The target was the bacterial NIF system FeS cluster assembly NifU C-terminal domain-containing protein.

Target sequence: MEISEEKIRDILDSLEWLMDAHDSSAELVELKGNTAIIQLSGQCAVCDTNCIEDSLYQELPEAEFIFR

Starting minibinder sequence: DPNPLELRLRRRVRRSSVRLVRREFLLTARAFVRFLRRKHGLRAVRFEARQSADGALVELFFRADNPPGPLSPKAIRTFRFFRAHLRRFLARQ

Structure prediction before any mutation:
């Protein structure tokens, strides 16, 4: 199944509450094939428990995510 | 309400973690309520964290009622994220 930027942004939108709870944000920077680069900002950017990673892989198990 | 968003999680945690568990739950529950009101309409919402007399058993309760109709797949998905996050967070405590 092919991954789209729209689908990734939709999943990120559904995680807005979690990022908001921690004064943070996440943004899709680039999608190359099945590899998505996600920019984290705020407290989650320095947290070792990337709060959205598990949810992203739960929805898109075939993708690879790089968090920066 | 035919389709409430409800969770009840009951977990024994380290006593030193109870305050952290309560804080994380209240932060994420309040943020999730803001999200529901903004994206999916207004709901009657209750949430609560309780602890046992010995202080180590924590019970987390959340319920959102009164959707104007059947819940969207997006609302259901977002609630599953909320529940999964809390389960993972509790497991680490």
């Amino acid at each position: 199944m092919e991954i789209s930027e729209e689908k990734i942004r939709d999943i990120l939108d559904s995680l807005e509450w979690l990022m908001d709870a921690h004064d943070s944000s996440a943004e899709l920077v680039e999608l190359k094939g099945n590899t998505a680069i996600i920019q984290l900002s705020g407290q989650c950017a320095v947290c070792d428990t990337n709060c959205i990673e598990d949810s992203l892989y739960q929805e898109l198990p075939e993708a690879e995510f790089i968090f920066r | 309400d035919p389709n409430p968003l409800e969770l009840r999680l009951r977990r024994r945690v380290r006593r030193s973690s109870v305050r952290l568990v309560r804080r994380e739950f209240l932060l994420t529950a309040r943020a999730f309520v803001r999200f529901l009101r903004r994206k999916h309409g207004l709901r009657a919402v209750r949430f609560e964290a309780r602890q046992s007399a010995d202080g180590a058993l924590v019970e987390l309760f959340f319920r959102a009622d009164n959707p104007p109709g059947p819940l969207s797949p997006k609302a259901i998905r977002t609630f599953r994220f909320f529940r999964a996050h809390l389960r993972r967070f509790l497991a680490r405590q």

All structures, and all gains, losses and neutral effects described here, were computed rather than measured.

In the predictions, the binder replacements Phe35→Gln/Arg80→Asn appeared to boost binding over the starting design. On the binder's first helix, Phe35 had rested against target Trp17. Glutamine kept that contact and added hydrogen bonds to the target backbone at Asp13 and Trp17, which a phenyl ring cannot make. Position 80, on the second helix, engaged the target with neither side chain, so Gln35 was the likelier contributor, though it was not tested alone. Both replacements were carried forward.

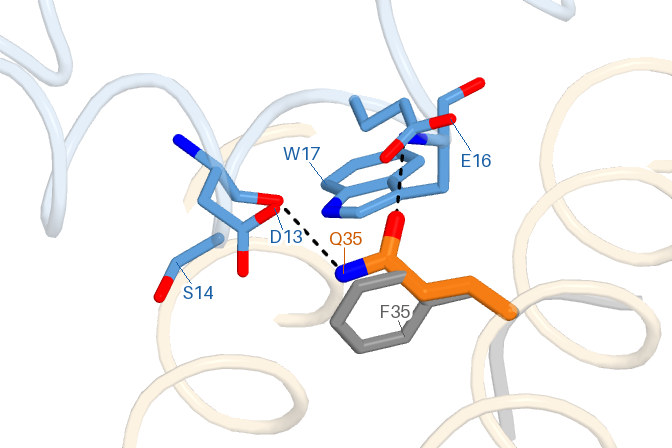
Phe35→Gln beside target Asp13 and Trp17, with the old side chain gray, the new one orange and target residues blue. Throughout, dashed lines are the polar contacts of just the one model drawn; the description keeps to bonds found in a majority of the models.

Under Glu24→Asp, predicted binding was worse than for the best design so far. Glu24, on the first helix, had hydrogen-bonded to target His22, which aspartate only grazed. Aspartate has the same charge but is one methylene shorter, suggesting that the carboxylate fell short of its partner. Glu24 stayed.

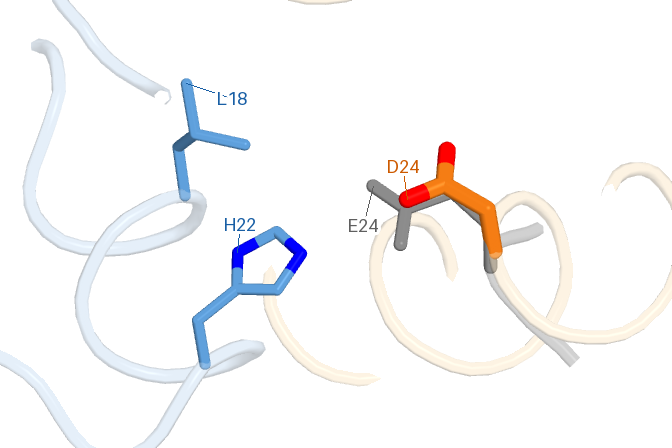
Glu24→Asp near target Leu18 and His22.

After Glu24→Gln/Arg77→Asn, the binder was expected to bind more loosely. Gln24 lost the hydrogen bond to target His22. On the second helix, Arg77 had formed a salt bridge with target Asp10 and hydrogen bonds to its backbone and to target Ser14, whereas the short, neutral asparagine merely brushed that serine. Binder Leu27 and Thr78 gained contacts, while Gln35 and Lys74 lost some. Either replacement could have been costly, and neither was kept.

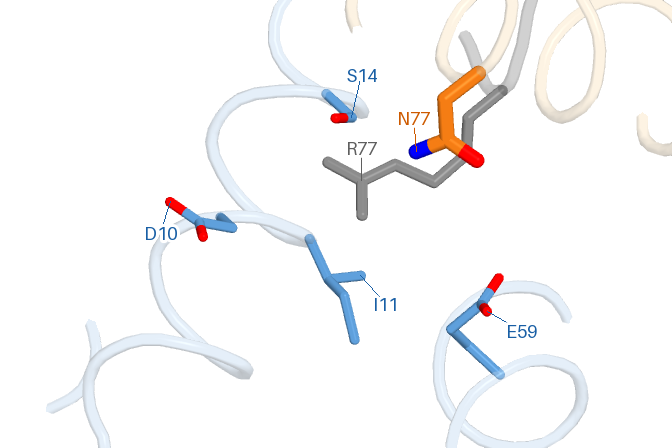
Arg77→Asn near target Asp10 and Ser14.

As modelled, Arg77→Ala/Phe82→Ser/Ala84→Val/Arg88→Met appeared to compromise binding severely. These second-helix replacements removed the arginines paired with target Asp10 and Asp54, along with the ring lying against target Trp17. Binder Arg88 had also hydrogen-bonded to target Ser55 and Gln58. No reliable complex emerged, so the loss of charge pairing and packing was only an inferred cause. The variant was dropped.

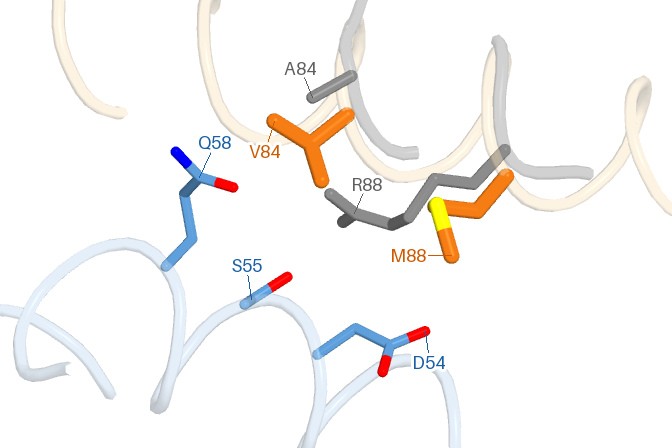
Arg88→Met/Ala84→Val with target Asp54, Ser55 and Gln58.

Under Arg34→Lys/Gln35→Met/Lys39→Met/Thr78→Trp, computed binding was far worse. On the first helix, methionine could reproduce neither Gln35's hydrogen bonds to the target backbone nor Lys39's salt bridges with target Asp13 and Glu16. A bulky tryptophan at binder position 78 might also have crowded target Ser14 and Trp17. The binder could not be placed with confidence, leaving these explanations open, and the variant was discarded.

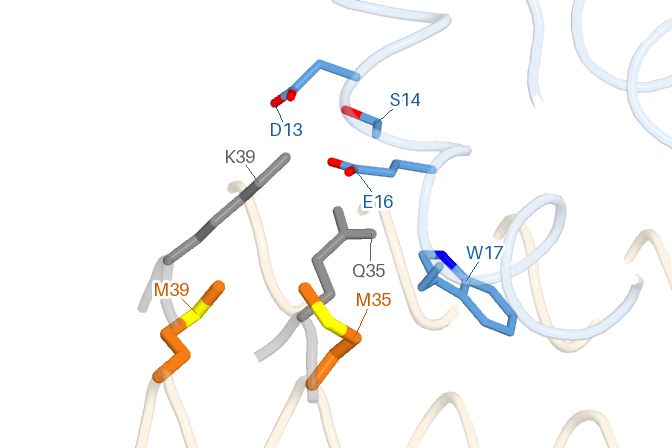
Gln35→Met/Lys39→Met with target Asp13, Glu16 and Trp17.

After Phe32→Leu, the binder was predicted to bind more tightly. Both side chains sat against target Trp17 from the first helix, so the contacts did not explain the gain. The smaller leucine, still hydrophobic, may have fitted more comfortably beside the indole ring. Leu32 joined Gln35 and Asn80 in the best design so far.

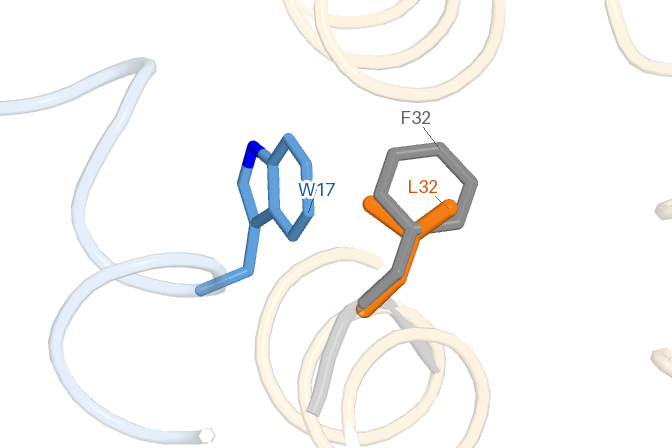
Phe32→Leu beside target Trp17.

In the calculations, Ala44→Arg/Lys74→Arg appeared to be neutral. Binder position 44, on a strand, had no lasting contact with the target before or after. On the second helix, Arg74 preserved lysine's salt bridge with target Asp10, suggesting that either positive side chain could serve. Binder Arg77 also settled against that aspartate, without evident benefit. The variant was not adopted.

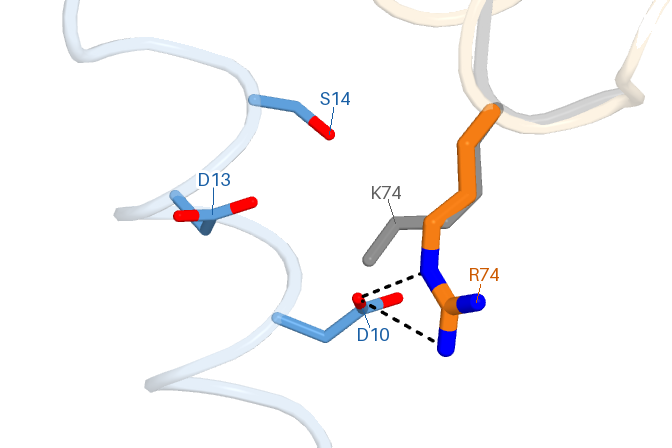
Lys74→Arg near target Asp10, Asp13 and Ser14.

Under Glu24→Asn/His85→Asp, predicted binding was essentially unaffected. Asn24 let go of target His22. On the second helix, Asp85 retained histidine's contact with target Leu18 but lost target Trp17, and binder Thr28 parted from target Ala21. These losses did not explain the neutral result, which suggested that the bond to target His22 was dispensable in some settings. Glu24 and His85 stayed.

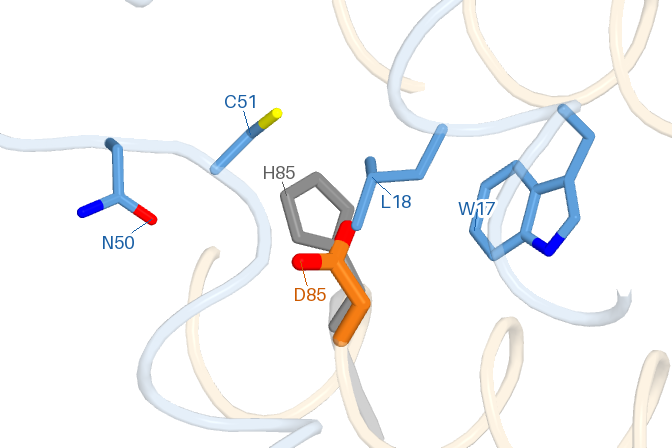
His85→Asp near target Trp17, Leu18 and Cys51.

After Lys74→Arg/Phe82→Leu, the binder was expected to hold the target more loosely. Arg74 again paired with target Asp10, and Leu82 still met target Trp17. However, binder His85 lost that tryptophan and Thr28 lost target Ala21, although Thr78 gained a hydrogen bond to target Ser14. Since Arg74 had been tolerated earlier, suspicion fell on removing the Phe82 ring, which may have supported the surrounding packing. Neither replacement was retained.

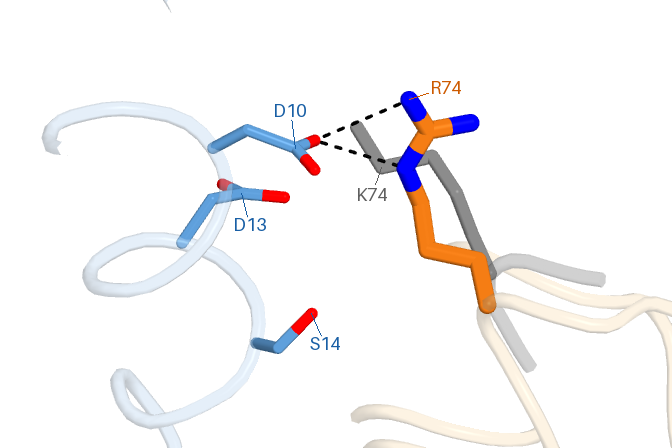
Lys74→Arg with target Asp10, Asp13 and Ser14.

In the predictions, Thr28→Asn/Lys39→Arg/Phe81→Arg/Phe82→Glu appeared to weaken binding greatly. Binder Phe81 had nestled among target Ile11, Ser14, Leu15, Ser55 and Glu59, while binder Thr28 and Phe82 had both touched target Trp17. Burying charges in place of the phenyl rings would probably have been costly, but the modelled complex was too uncertain to reveal new contacts. The variant was set aside.

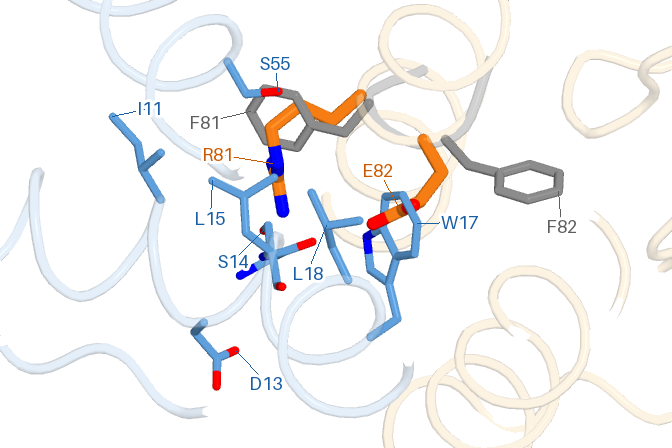
Phe81→Arg/Phe82→Glu, laid onto the earlier design's pose, near target Ile11, Leu15 and Trp17.

Under Phe81→Lys/Phe89→Thr, modelled binding was worse. Lys81 still lay along target Ser14 and Leu15 and formed a salt bridge with target Glu59, but gave up target Ile11 and Ser55. Binder Lys39 and Arg77 lost hydrogen bonds, while Arg34 gained a salt bridge with target Asp20. With binder position 89 outside the interface, a plausible reading was that new charge pairs could not make up for lost hydrophobic packing. The variant was rejected.

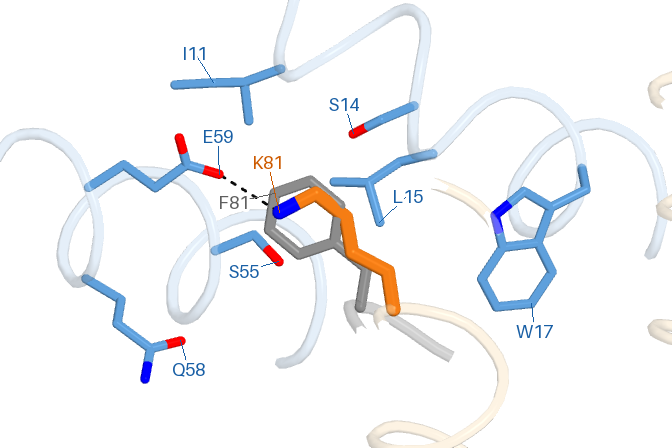
Phe81→Lys among target Ile11, Ser14, Leu15 and Glu59.

After Leu27→Ser/Arg77→Leu/Phe81→Glu/Arg92→Tyr, looser binding was predicted. Leu77 leaned on target Ser14 but lacked arginine's polar bonds to it and to target Asp10. Glu81 hydrogen-bonded to the same serine, yet brought a negative charge close to target Glu59. Binder positions 27 and 92 made little or no contact throughout, so lost charge pairing and added repulsion were the likelier causes. The best design so far was unchanged.

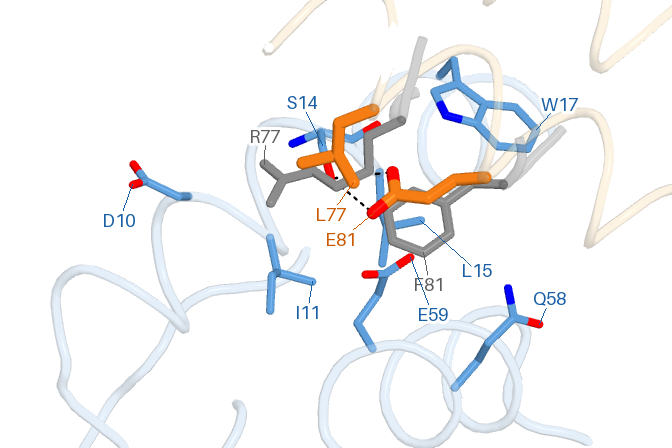
Phe81→Glu/Arg77→Leu near target Asp10, Ser14, Leu15 and Glu59.

As computed, Leu27→Ala/Val45→Ile/Lys74→Arg/Phe81→Leu appeared to strengthen binding. Leu81 no longer reached target Ile11 but stayed against target Ser14, Leu15, Ser55 and Glu59, and binder Arg77 now also rested on that glutamate. Arg74 maintained the salt bridge with target Asp10, Ala27 skimmed target Ala21 as leucine had, and strand position 45 remained outside the interface. A smaller hydrophobic residue at 81 may have fitted better, but no replacement was isolated. All four were carried forward.

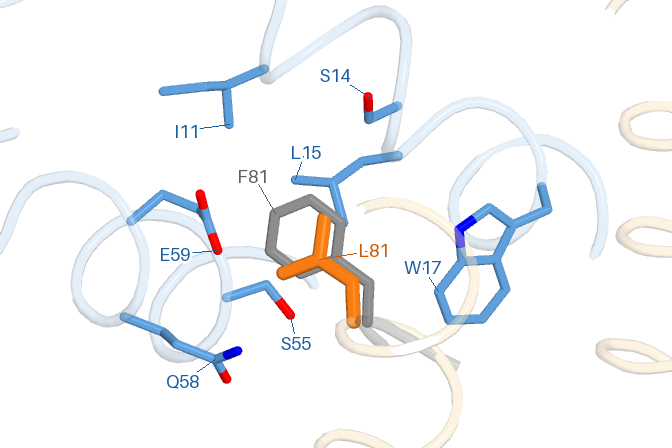
Phe81→Leu among target Ser14, Leu15, Ser55 and Glu59.

Under Thr28→Val/Gln35→Asn/Leu81→Phe/His85→Tyr, binding was predicted to be worse. Val28, Phe81 and Tyr85 kept their predecessors' partners. The shorter Asn35 still touched target Trp17 but lost the hydrogen bonds to the target backbone, a possible cause of the decline. Binder Lys39 also lost its backbone bond and Arg77 left target Glu59, although Arg34 gained a salt bridge with target Asp20. The variant was dropped.

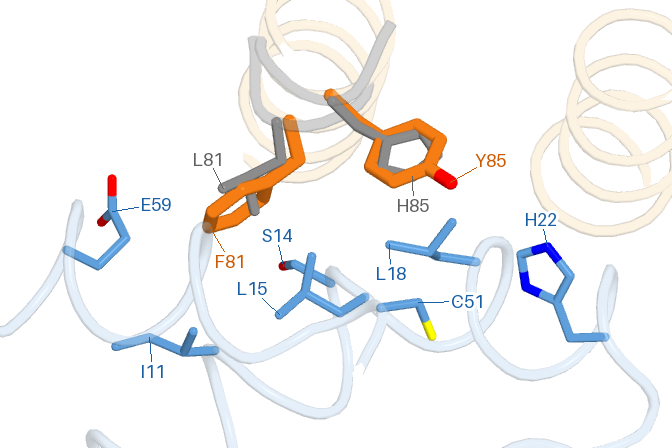
Leu81→Phe/His85→Tyr near target Ser14, Leu15, Leu18 and Glu59.

After Ala31→Arg, the binder was expected to bind about as before. Arginine preserved this first-helix position's contacts with target Trp17 and Ala21 and extended to target Asp20 without forming a salt bridge. The site seemed to have room for a long side chain but little use for it. Ala31 stayed.

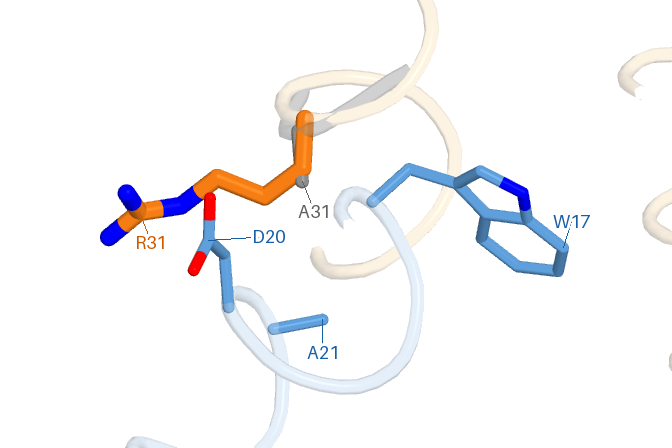
Ala31→Arg beside target Trp17, Asp20 and Ala21.

In the calculations, Arg34→Lys/Gln35→Asn/Arg74→Asp/His85→Leu appeared to impair binding sharply. Asp74 put a negative charge where arginine had paired with target Asp10, Asn35 shortened the side chain that had reached the target backbone, and Leu85 replaced the ring beside target Trp17 and Leu18. Repulsion and lost hydrogen bonds were plausible causes, but no dependable bound arrangement was available to check them. The variant was discarded.

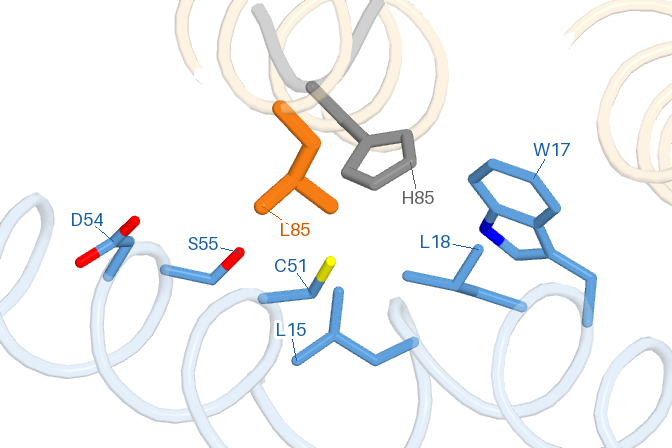
His85→Leu with target Trp17, Leu18 and Cys51.

Under Arg38→Met, computed binding was little changed. This first-helix arginine had formed a salt bridge with target Glu16, whereas methionine found no lasting partner. Binder Lys39 still paired with that glutamate and Thr78 gained a hydrogen bond to target Ser14, either of which might have cushioned the loss. Arg38 was retained.

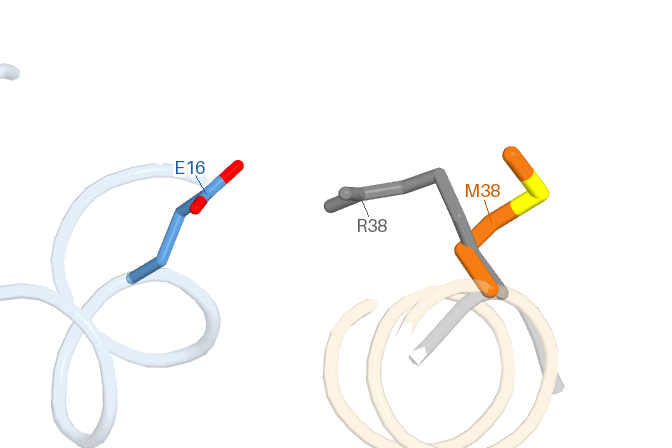
Arg38→Met near target Glu16.

The best design overall carried Leu27→Ala/Phe32→Leu/Phe35→Gln/Val45→Ile/Lys74→Arg/Arg80→Asn/Phe81→Leu. It was predicted to bind far better than the starting design, with a confidently modelled interface.

Final sequence: DPNPLELRLRRRVRRSSVRLVRREFLATARALVRQLRRKHGLRAIRFEARQSADGALVELFFRADNPPGPLSPRAIRTFNLFRAHLRRFLARQ

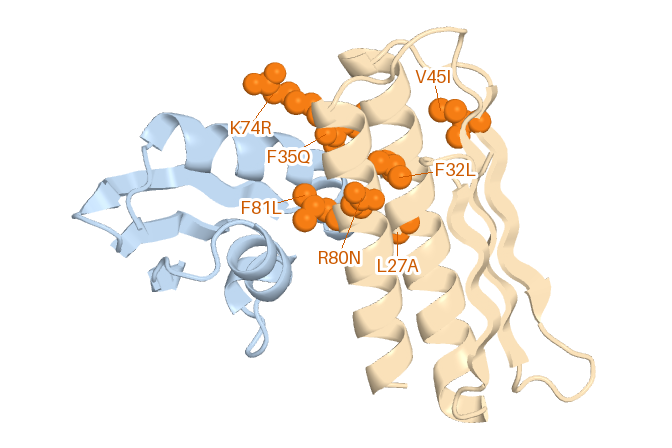
The whole final complex, with the target pale blue, the binder pale orange and side chains that differ from the start as orange spheres.

The predictions favored two binder helices enclosing target Trp17 with Thr28, Ala31, Leu32, Gln35, Phe82 and His85. Leucine over phenylalanine at 32 was the only gain traced to a single replacement. Combined replacements pointed to glutamine at 35, long enough to hydrogen-bond to the target backbone, an aromatic ring at 82, and a hydrophobic residue such as leucine at 81, beside target Leu15.

Around that core, the predictions favored positive side chains facing the target's acids: binder Lys39 toward target Glu16, lysine or arginine at 74 and Arg77 toward target Asp10, and Arg88 toward target Asp54. Glutamate did better than aspartate at binder position 24, while 31 tolerated arginine and 38 tolerated methionine. The changes to avoid, judged from variants with several replacements, were introducing charge at 81, removing the ring at 82, losing the backbone hydrogen bonds from 35, and stripping or reversing the positive charges at 39, 74, 77 and 88.